Editing a nanobody against a Streptomyces helix-turn-helix regulator

The target was a helix-turn-helix transcriptional regulator from Streptomyces, with the sequence: MPRFRTLHPRSESDRLGTDTRSFWPLVCRVPTRRTPRPDWVLARRVALGHRLAQLRQAAELSQEELGNLAGLERRTIQRFEAGARDPRYSDLLLLAHALRVHVTDLLL

The starting binder, a nanobody numbered sequentially along its chain, was: QLQLVESGGGLVQAGGSMRLSCAASRNIYNFVLGWHRQAPGKQRELVAKIGIGRITYADSVKGRFTISRDNTKNTVYLQMNSLKVEDTAVYYCAATDIRNGAEYWGQGTQVTVSS

The predicted pose of the binder on its target:
């Protein structure tokens, strides 16, 4: 998992030892949701993809077989596993059902 | 945490049939299930495995053995037809948890095929 040096000035965690940020970070009046996703989020997406591949392999399914069971194309499975595409929650539910696990097993 | 108990083994004449059962102590829905065997002086080998969408057989048993599972009874079966003396072994039920890879094994049941 890639190392994330700084993602967000977390006023509470930063306050415990020192307060280096004078913590009223200017709460950006423009929401950051329109910017590229932070590295820690992308790392979690990669981890989810690895977990999906792990569960698929444990179930002894090919990407094509999992796709057929989940109603998704093989290429979509490949991209989810590579962390190249962000699965929707509905995709996760379909994948978990196909793998006979809970959706929370994908999020470990 | 998962217990597996095999039954159905015993003595059978060559050419005969036998059905092994493996009862699990709890729900097996999330498991890949299988049968392995070990003949005297040989390494344990996979006989048959049943997952979600895939069934796998050893080449030596294809067409003669059939694995199946009944999730409502928490049981996996091995139907063995056209038995040969070479099929003589201790047969073990195995289960692998899809979620974490944990493996569980039964204690085994003896199958002896006489000529």
């Amino acid at each position: 998992m890639p190392r994330f040096r700084t993602l967000h000035p977390r006023s509470e965690s930063d306050r415990l030892g020192t307060d280096t940020r004078s913590f009223w970070p200017l709460v950006c009046r423009v929401p950051t949701r329109r910017t590229p996703r932070p590295d820690w989020v992308l790392a979690r997406r990669v981890a989810l993809g690895h977990r999906l591949a792990q569960l698929r392999q444990a179930a002894e399914l090919s990407q094509e077989e999992l796709g057929n069971l989940a109603g998704l194309e093989r290429r979509t499975i490949q991209r989810f596993e590579a962390g190249a595409r962000d699965p929707r929650y509905s995709d996760l539910l379909l994948l978990a059902h196909a793998l006979r696990v809970h959706v929370t097993d994908l999020l470990l | 945490q998962l217990q597996l108990v095999e039954s159905g083994g015993g003595l059978v004449q060559a050419g005969g049939s036998m059905r092994l059962s493996c009862a699990a102590s709890r729900n097996i829905y999330n498991f890949v299930l299988g049968w392995h065997r070990q003949a005297p002086g040989k390494q344990r080998e996979l006989v048959a495995k049943i997952g979600i969408g895939r069934i796998t057989y050893a080449d030596s048993v294809k067409g003669r053995f059939t694995i199946s599972r009944d999730n409502t009874k928490n049981t996996v079966y091995l139907q063995m037809n056209s038995l040969k003396v070479e099929d003589t072994a201790v047969y073990y039920c195995a289960a692998t948890d899809i979620r974490n890879g944990a493996e569980y094994w039964g204690q085994g049941t003896q199958v002896t095929v006489s000529s």

Every structure here was modelled, and every verdict on binding came from a predicted interface rather than a measurement.

The first mutant combined Y29->D in CDR1 with K49->H in CDR2. Y29 had rested against target R100, while K49 had packed against target E60 and formed a salt bridge with it. The mutant underperformed the starting design in silico and could not be placed reliably on the target. Aspartate lacks tyrosine's broad ring and histidine is mostly uncharged, so either edit may have removed a useful contact. The starting design remained the parent sequence.

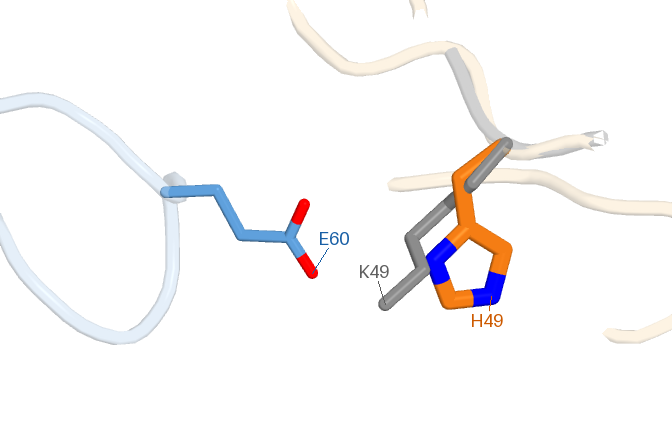
K49->H beside target E60, overlaid on the parent pose, with the old side chain gray, the new one orange and the target blue. Dashes in these pictures mark polar contacts in a single prediction; only those that persist from model to model count as bonds in the text.

Y29->N was then paired with R54->F, replacing the tyrosine on target R100 and a CDR2 arginine that lay against target E60 and made a salt bridge with E65. This pair also underperformed in silico, and no dependable pose emerged. Phenylalanine cannot pair with a carboxylate, which was a plausible cost, although the loss of the tyrosine could also have contributed.

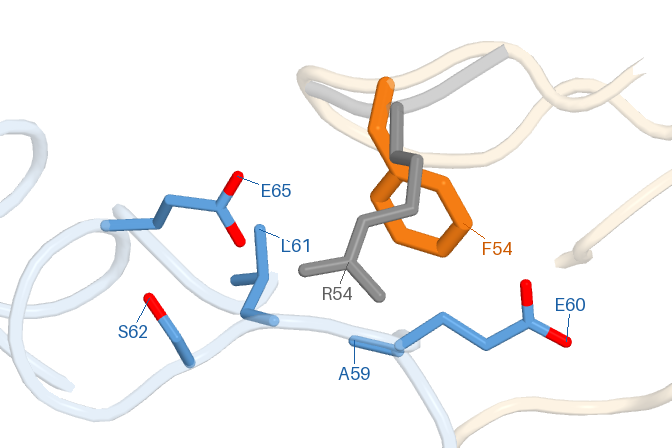
R54->F overlaid on the parent pose, near target E60, L61 and E65.

Next came K49->E with I98->R. K49 had paired with target E60, and I98 in CDR3 had covered the target's helical residues A58 and A59. In silico, the parent sequence outperformed the mutant, whose position on the target was uncertain. Glutamate would probably repel E60, and arginine would bring a charge onto a nonpolar patch.

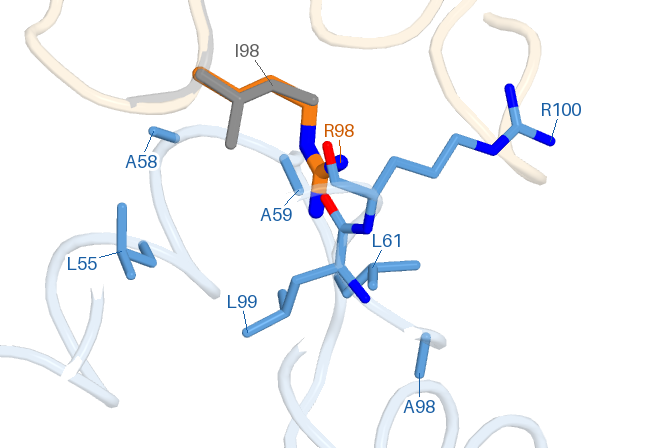
I98->R overlaid on the parent pose, among target L55, A58, A59 and L99.

Another mutant carried I52->R and R99->Q. I52 in CDR2 had nestled among target A59, L61, L99 and R100. R99 in CDR3 had lain against target V101 and D105 and hydrogen-bonded through its backbone to target R51. The combination underperformed in silico and gave no trustworthy pose. A charged group seemed ill suited to the space between two leucines, but its effect could not be separated from that of the glutamine.

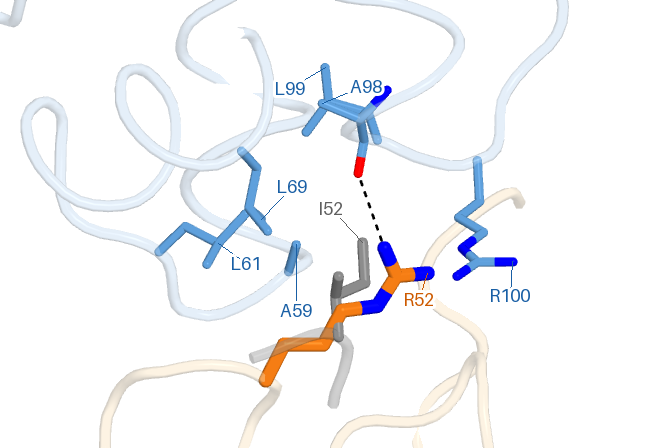
I52->R with target A59, L61, L99 and R100.

G51->A in CDR2 and N100->T in CDR3 changed two binder residues that had made no consistent contact with the target. This mutant outperformed the parent sequence in silico by a wide margin. The new alanine packed against target E60, while the threonine still had no steady partner. Nearby, binder I52 and G53 each gained a backbone-to-backbone hydrogen bond with target A59, and K49 stopped packing against E60 but kept its salt bridge. Alanine is less flexible than glycine and may have held CDR2 in a shape suited to those hydrogen bonds, though neither edit was tested alone. Both were carried forward in the new parent sequence.

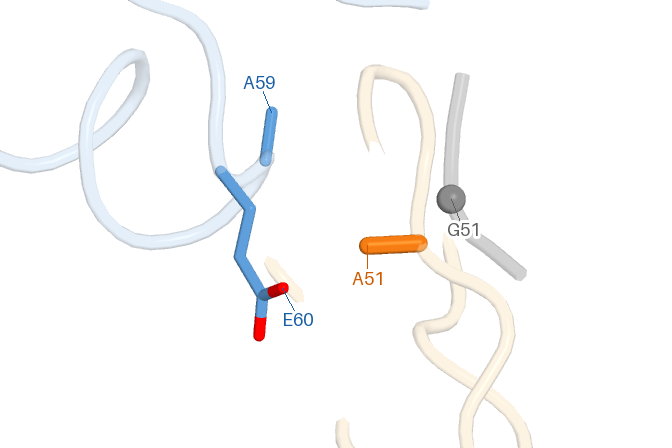
G51->A beside target A59 and E60.

I52->V and R54->K followed. I52 had combined its nonpolar packing with a backbone bond to target A59, and R54 by now had a hydrogen bond to the backbone of target E60 as well as its salt bridge with E65. The mutant greatly underperformed in silico. Lysine preserved both polar contacts, but valine no longer reached target L99. Both backbone bonds to A59 disappeared, and binder K49 settled against E60 again. The contacts pointed toward the shorter side chain at position 52, without excluding a cost from the lysine.

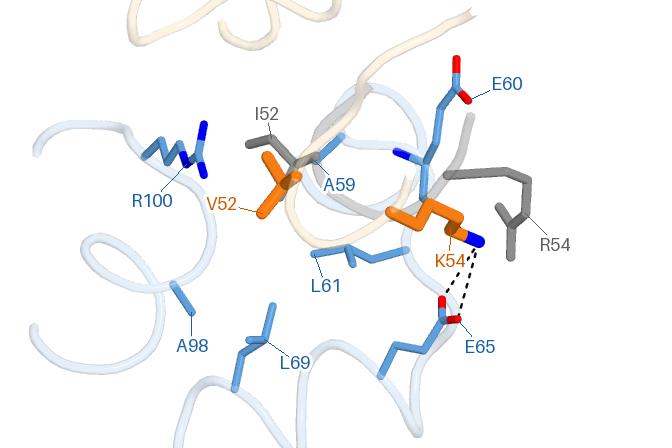
I52->V and R54->K with target A59, E60, L61, E65 and R100.

The next edits were N30->W and I52->W. In the parent sequence, N30 in CDR1 only grazed target R100, whereas I52 filled the space among target A59, L61, L99 and R100. The result underperformed heavily in silico, with no reliable placement. Tryptophan was probably too bulky for the isoleucine's site, although the second tryptophan may have added to the problem.

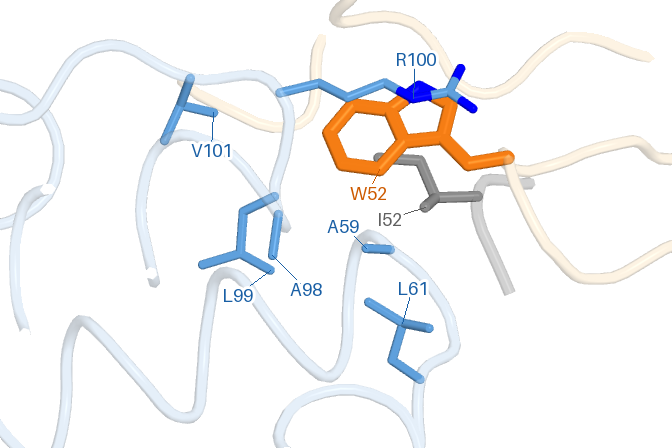
I52->W overlaid on the parent pose, among target A59, L61, L99 and R100.

K49->I was combined with G53->D. The lysine had formed a salt bridge with target E60, and the glycine a backbone hydrogen bond with target A59. The parent sequence far outperformed this mutant in silico. The nanobody adopted a different pose, in which I49 lay against target A47 and H50 and D53 brushed target R44. Removing a charge pair while restricting a flexible backbone position may have made the original arrangement unfavorable.

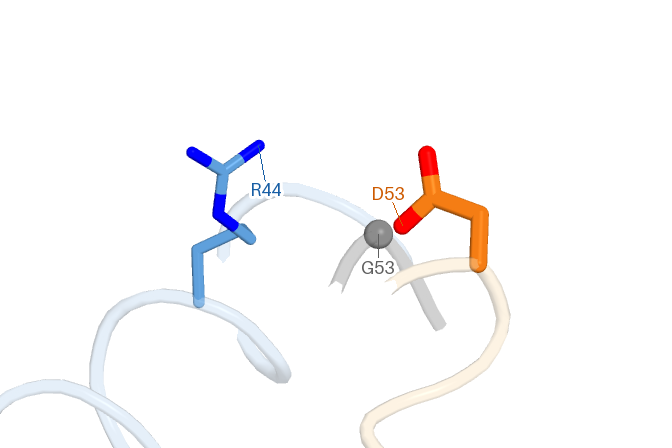
G53->D near target R44, with the parent binder overlaid on the mutant's pose.

R99->D was made alone, at the residue that had contacted target V101 and D105 and bonded through its backbone to target R51. It underperformed markedly in silico and left the pose unresolved. Aspartate is much shorter than arginine and would put a negative charge near D105, so lost packing and repulsion were both likely.

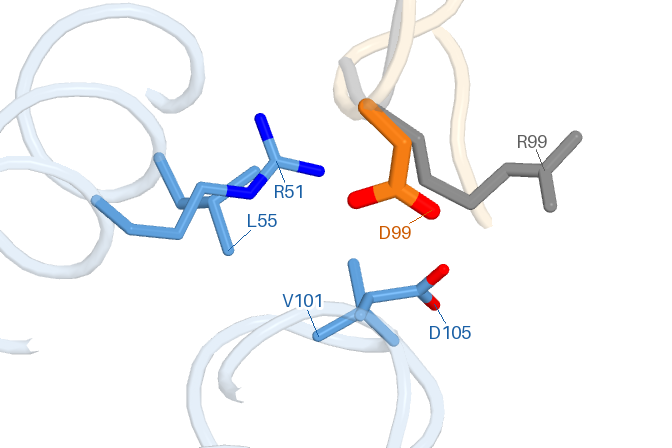
R99->D overlaid on the parent pose, with target R51, L55, V101 and D105.

A51->Q and T56->R altered two CDR2 residues near target E60, which the alanine had packed against and the threonine had only skimmed. In silico the mutant underperformed by a large margin, and no convincing complex was predicted. Glutamine may have crowded the close approach of the two backbones, while the arginine's share remained unknown.

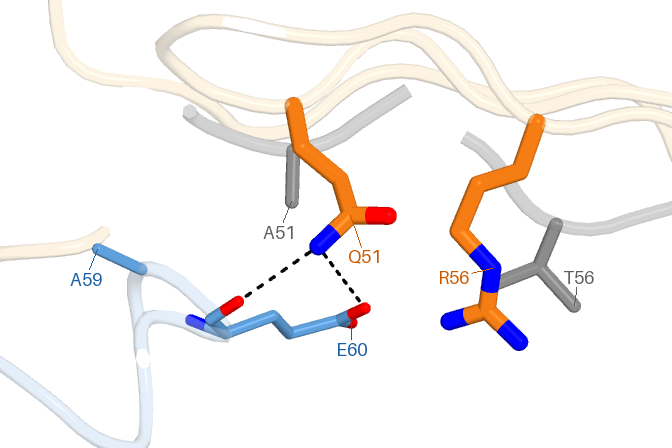
A51->Q and T56->R beside target A59 and E60.

A51->V changed only the alanine that rested on target E60. This mutant, too, greatly underperformed the parent sequence in silico, and it had no well-defined pose. Valine adds just two methyl groups, but it branches right beside the backbone. Together with the glutamine mutant, it suggested that binder position 51 had room for little more than alanine.

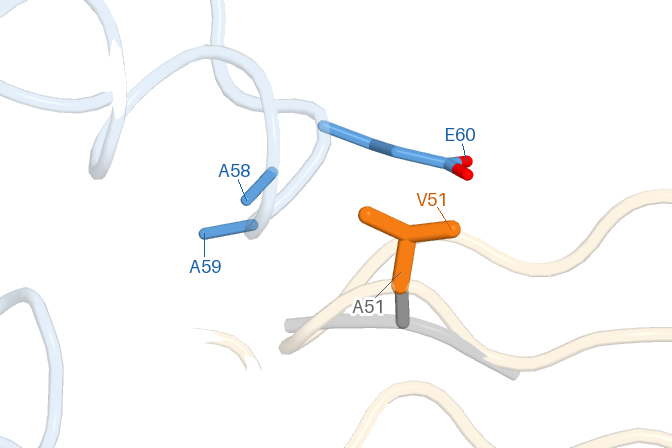
A51->V overlaid on the parent pose, beside target A58, A59 and E60.

With R54->H, the edit fell on the arginine that bonded to the backbone of target E60 and paired with E65. The mutant underperformed substantially in silico. Histidine kept the bond to E60, packed against both glutamates and hydrogen-bonded to E65, and binder K49 regained its packing on E60. However, the salt bridge to E65 was gone, as were the backbone bonds from binder I52 and G53 to target A59. Arginine's reach and charge probably helped seat the whole loop, and the added local contacts did not appear to compensate.

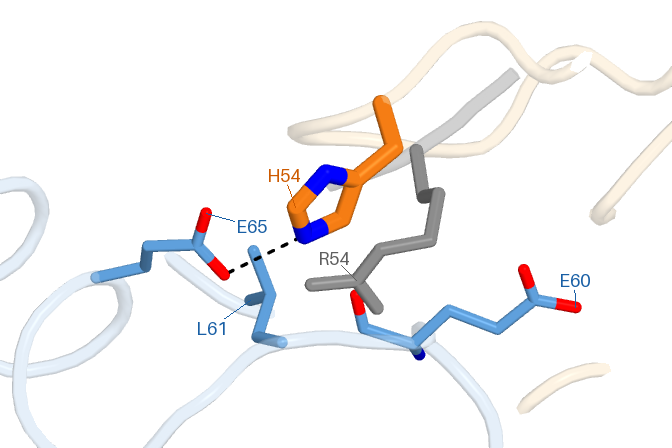
R54->H with target E60, L61 and E65.

N30->P replaced the CDR1 asparagine that lightly touched target R100. The mutant outperformed the parent sequence in silico. Proline made only glancing contact with target R100 and V101, but binder I98 gained packing against V101. Proline's own contacts hardly explained the result; its ring restricts the backbone and may have steadied CDR1 and the neighboring CDR3. The edit became part of the parent sequence.

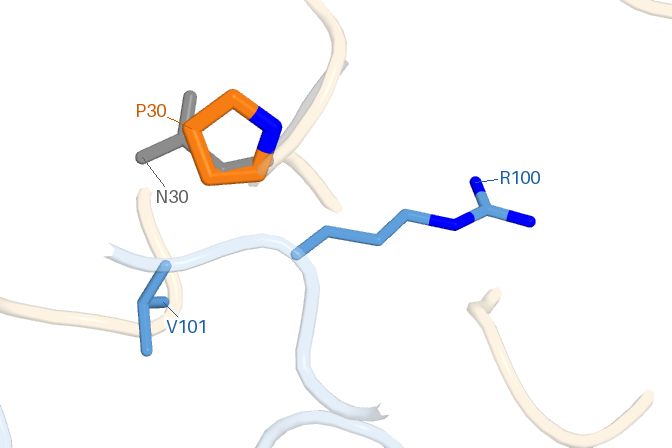
N30->P near target R100 and V101.

I98->V shortened the CDR3 side chain that now spanned target A58, A59 and V101. In silico, it underperformed by a wide margin. Valine retained only the contact with A58. Although it is just one carbon smaller, it apparently lacked the reach to bridge the target's helix and the loop bearing V101.

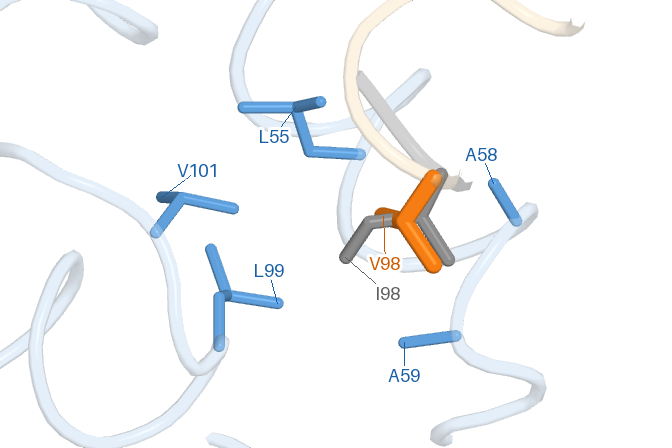
I98->V among target L55, A58, A59, L99 and V101.

R99->E returned to the arginine that lay along target V101 and D105, with its backbone bonded to target R51. The parent sequence greatly outperformed the mutant in silico, and the mutant's placement was unreliable. Glutamate is longer than the aspartate tried earlier, yet both fared poorly, which was consistent with an acid being unwelcome beside D105.

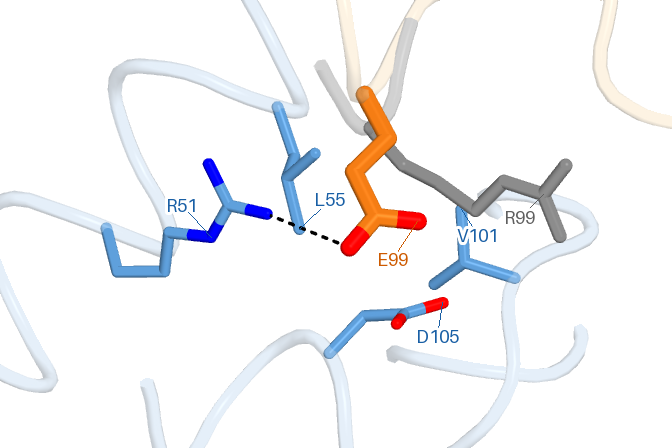
R99->E overlaid on the parent pose, with target R51, L55, V101 and D105.

I98->Y and R99->S changed adjacent CDR3 residues, the first of which had touched target A58, A59 and V101, and the second target R51, V101 and D105. The pair underperformed severely in silico and yielded no credible pose. Tyrosine may have been too large for its patch, or serine too short to replace arginine's packing, or both.

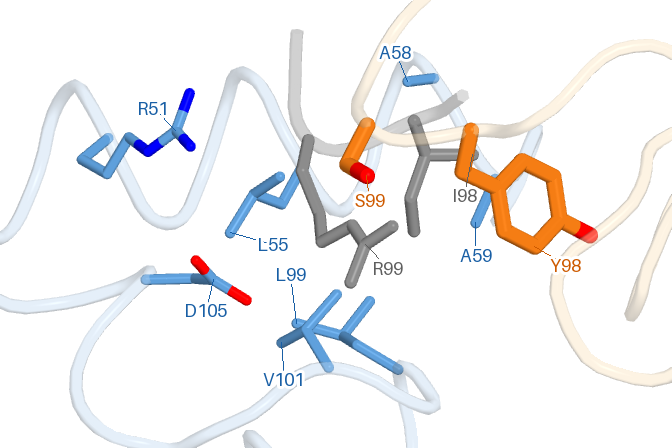
I98->Y and R99->S with target R51, A58, A59, V101 and D105.

I52->A trimmed the isoleucine that packed among target A59, L61, L99 and R100 and shared a backbone bond with A59. This mutant strongly underperformed in silico. Alanine touched only L61, and its backbone bond was lost. Since every mutant with a smaller, larger or charged residue here had underperformed, isoleucine's fit probably both covered the nonpolar patch and positioned the backbone.

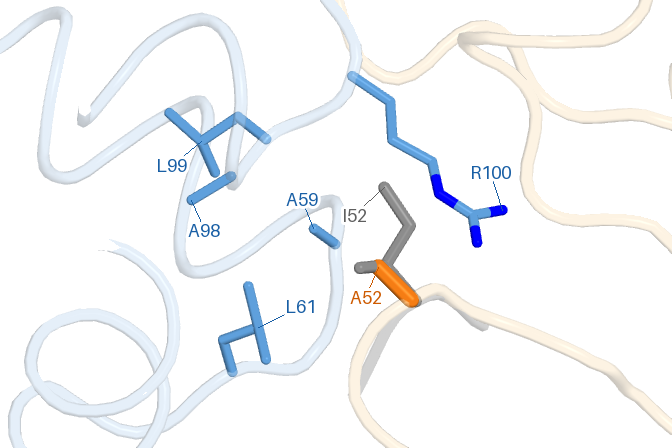
I52->A among target A59, L61, L99 and R100.

The best design overall carried N30->P, G51->A and N100->T. It far outperformed the starting design in silico, and its interface was predicted with moderate confidence. Its sequence was: QLQLVESGGGLVQAGGSMRLSCAASRNIYPFVLGWHRQAPGKQRELVAKIAIGRITYADSVKGRFTISRDNTKNTVYLQMNSLKVEDTAVYYCAATDIRTGAEYWGQGTQVTVSS

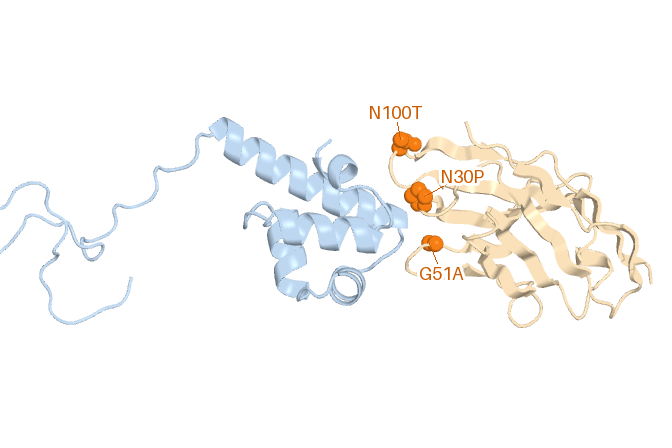
The final complex, with the target pale blue, the binder pale orange and the side chains that differ from the start as orange spheres.

The predictions favored a binder that laid CDR2 along the end of a target helix and the loop after it, with the backbones of I52 and G53 hydrogen-bonded to target A59. Alanine suited the apparently tight space at binder position 51, and the long, positive side chains of K49 and R54 matched target E60 and E65. Isoleucines supplied the nonpolar contacts, I52 against target A59, L61, L99 and R100, and I98 across target A58, A59 and V101. Binder R99 covered target V101 and D105, and Y29 rested on target R100. Proline was preferred at position 30 despite making little contact, while the contribution of binder T100 remained unresolved.

The clearest things to avoid for predicted binding were shortening either isoleucine, enlarging position 51 to valine, exchanging R54 for histidine and placing an acid at position 99. Replacing Y29, K49 or G53, or putting bulky or charged residues at positions 52 and 98, also appeared unfavorable, although that evidence came only from paired edits.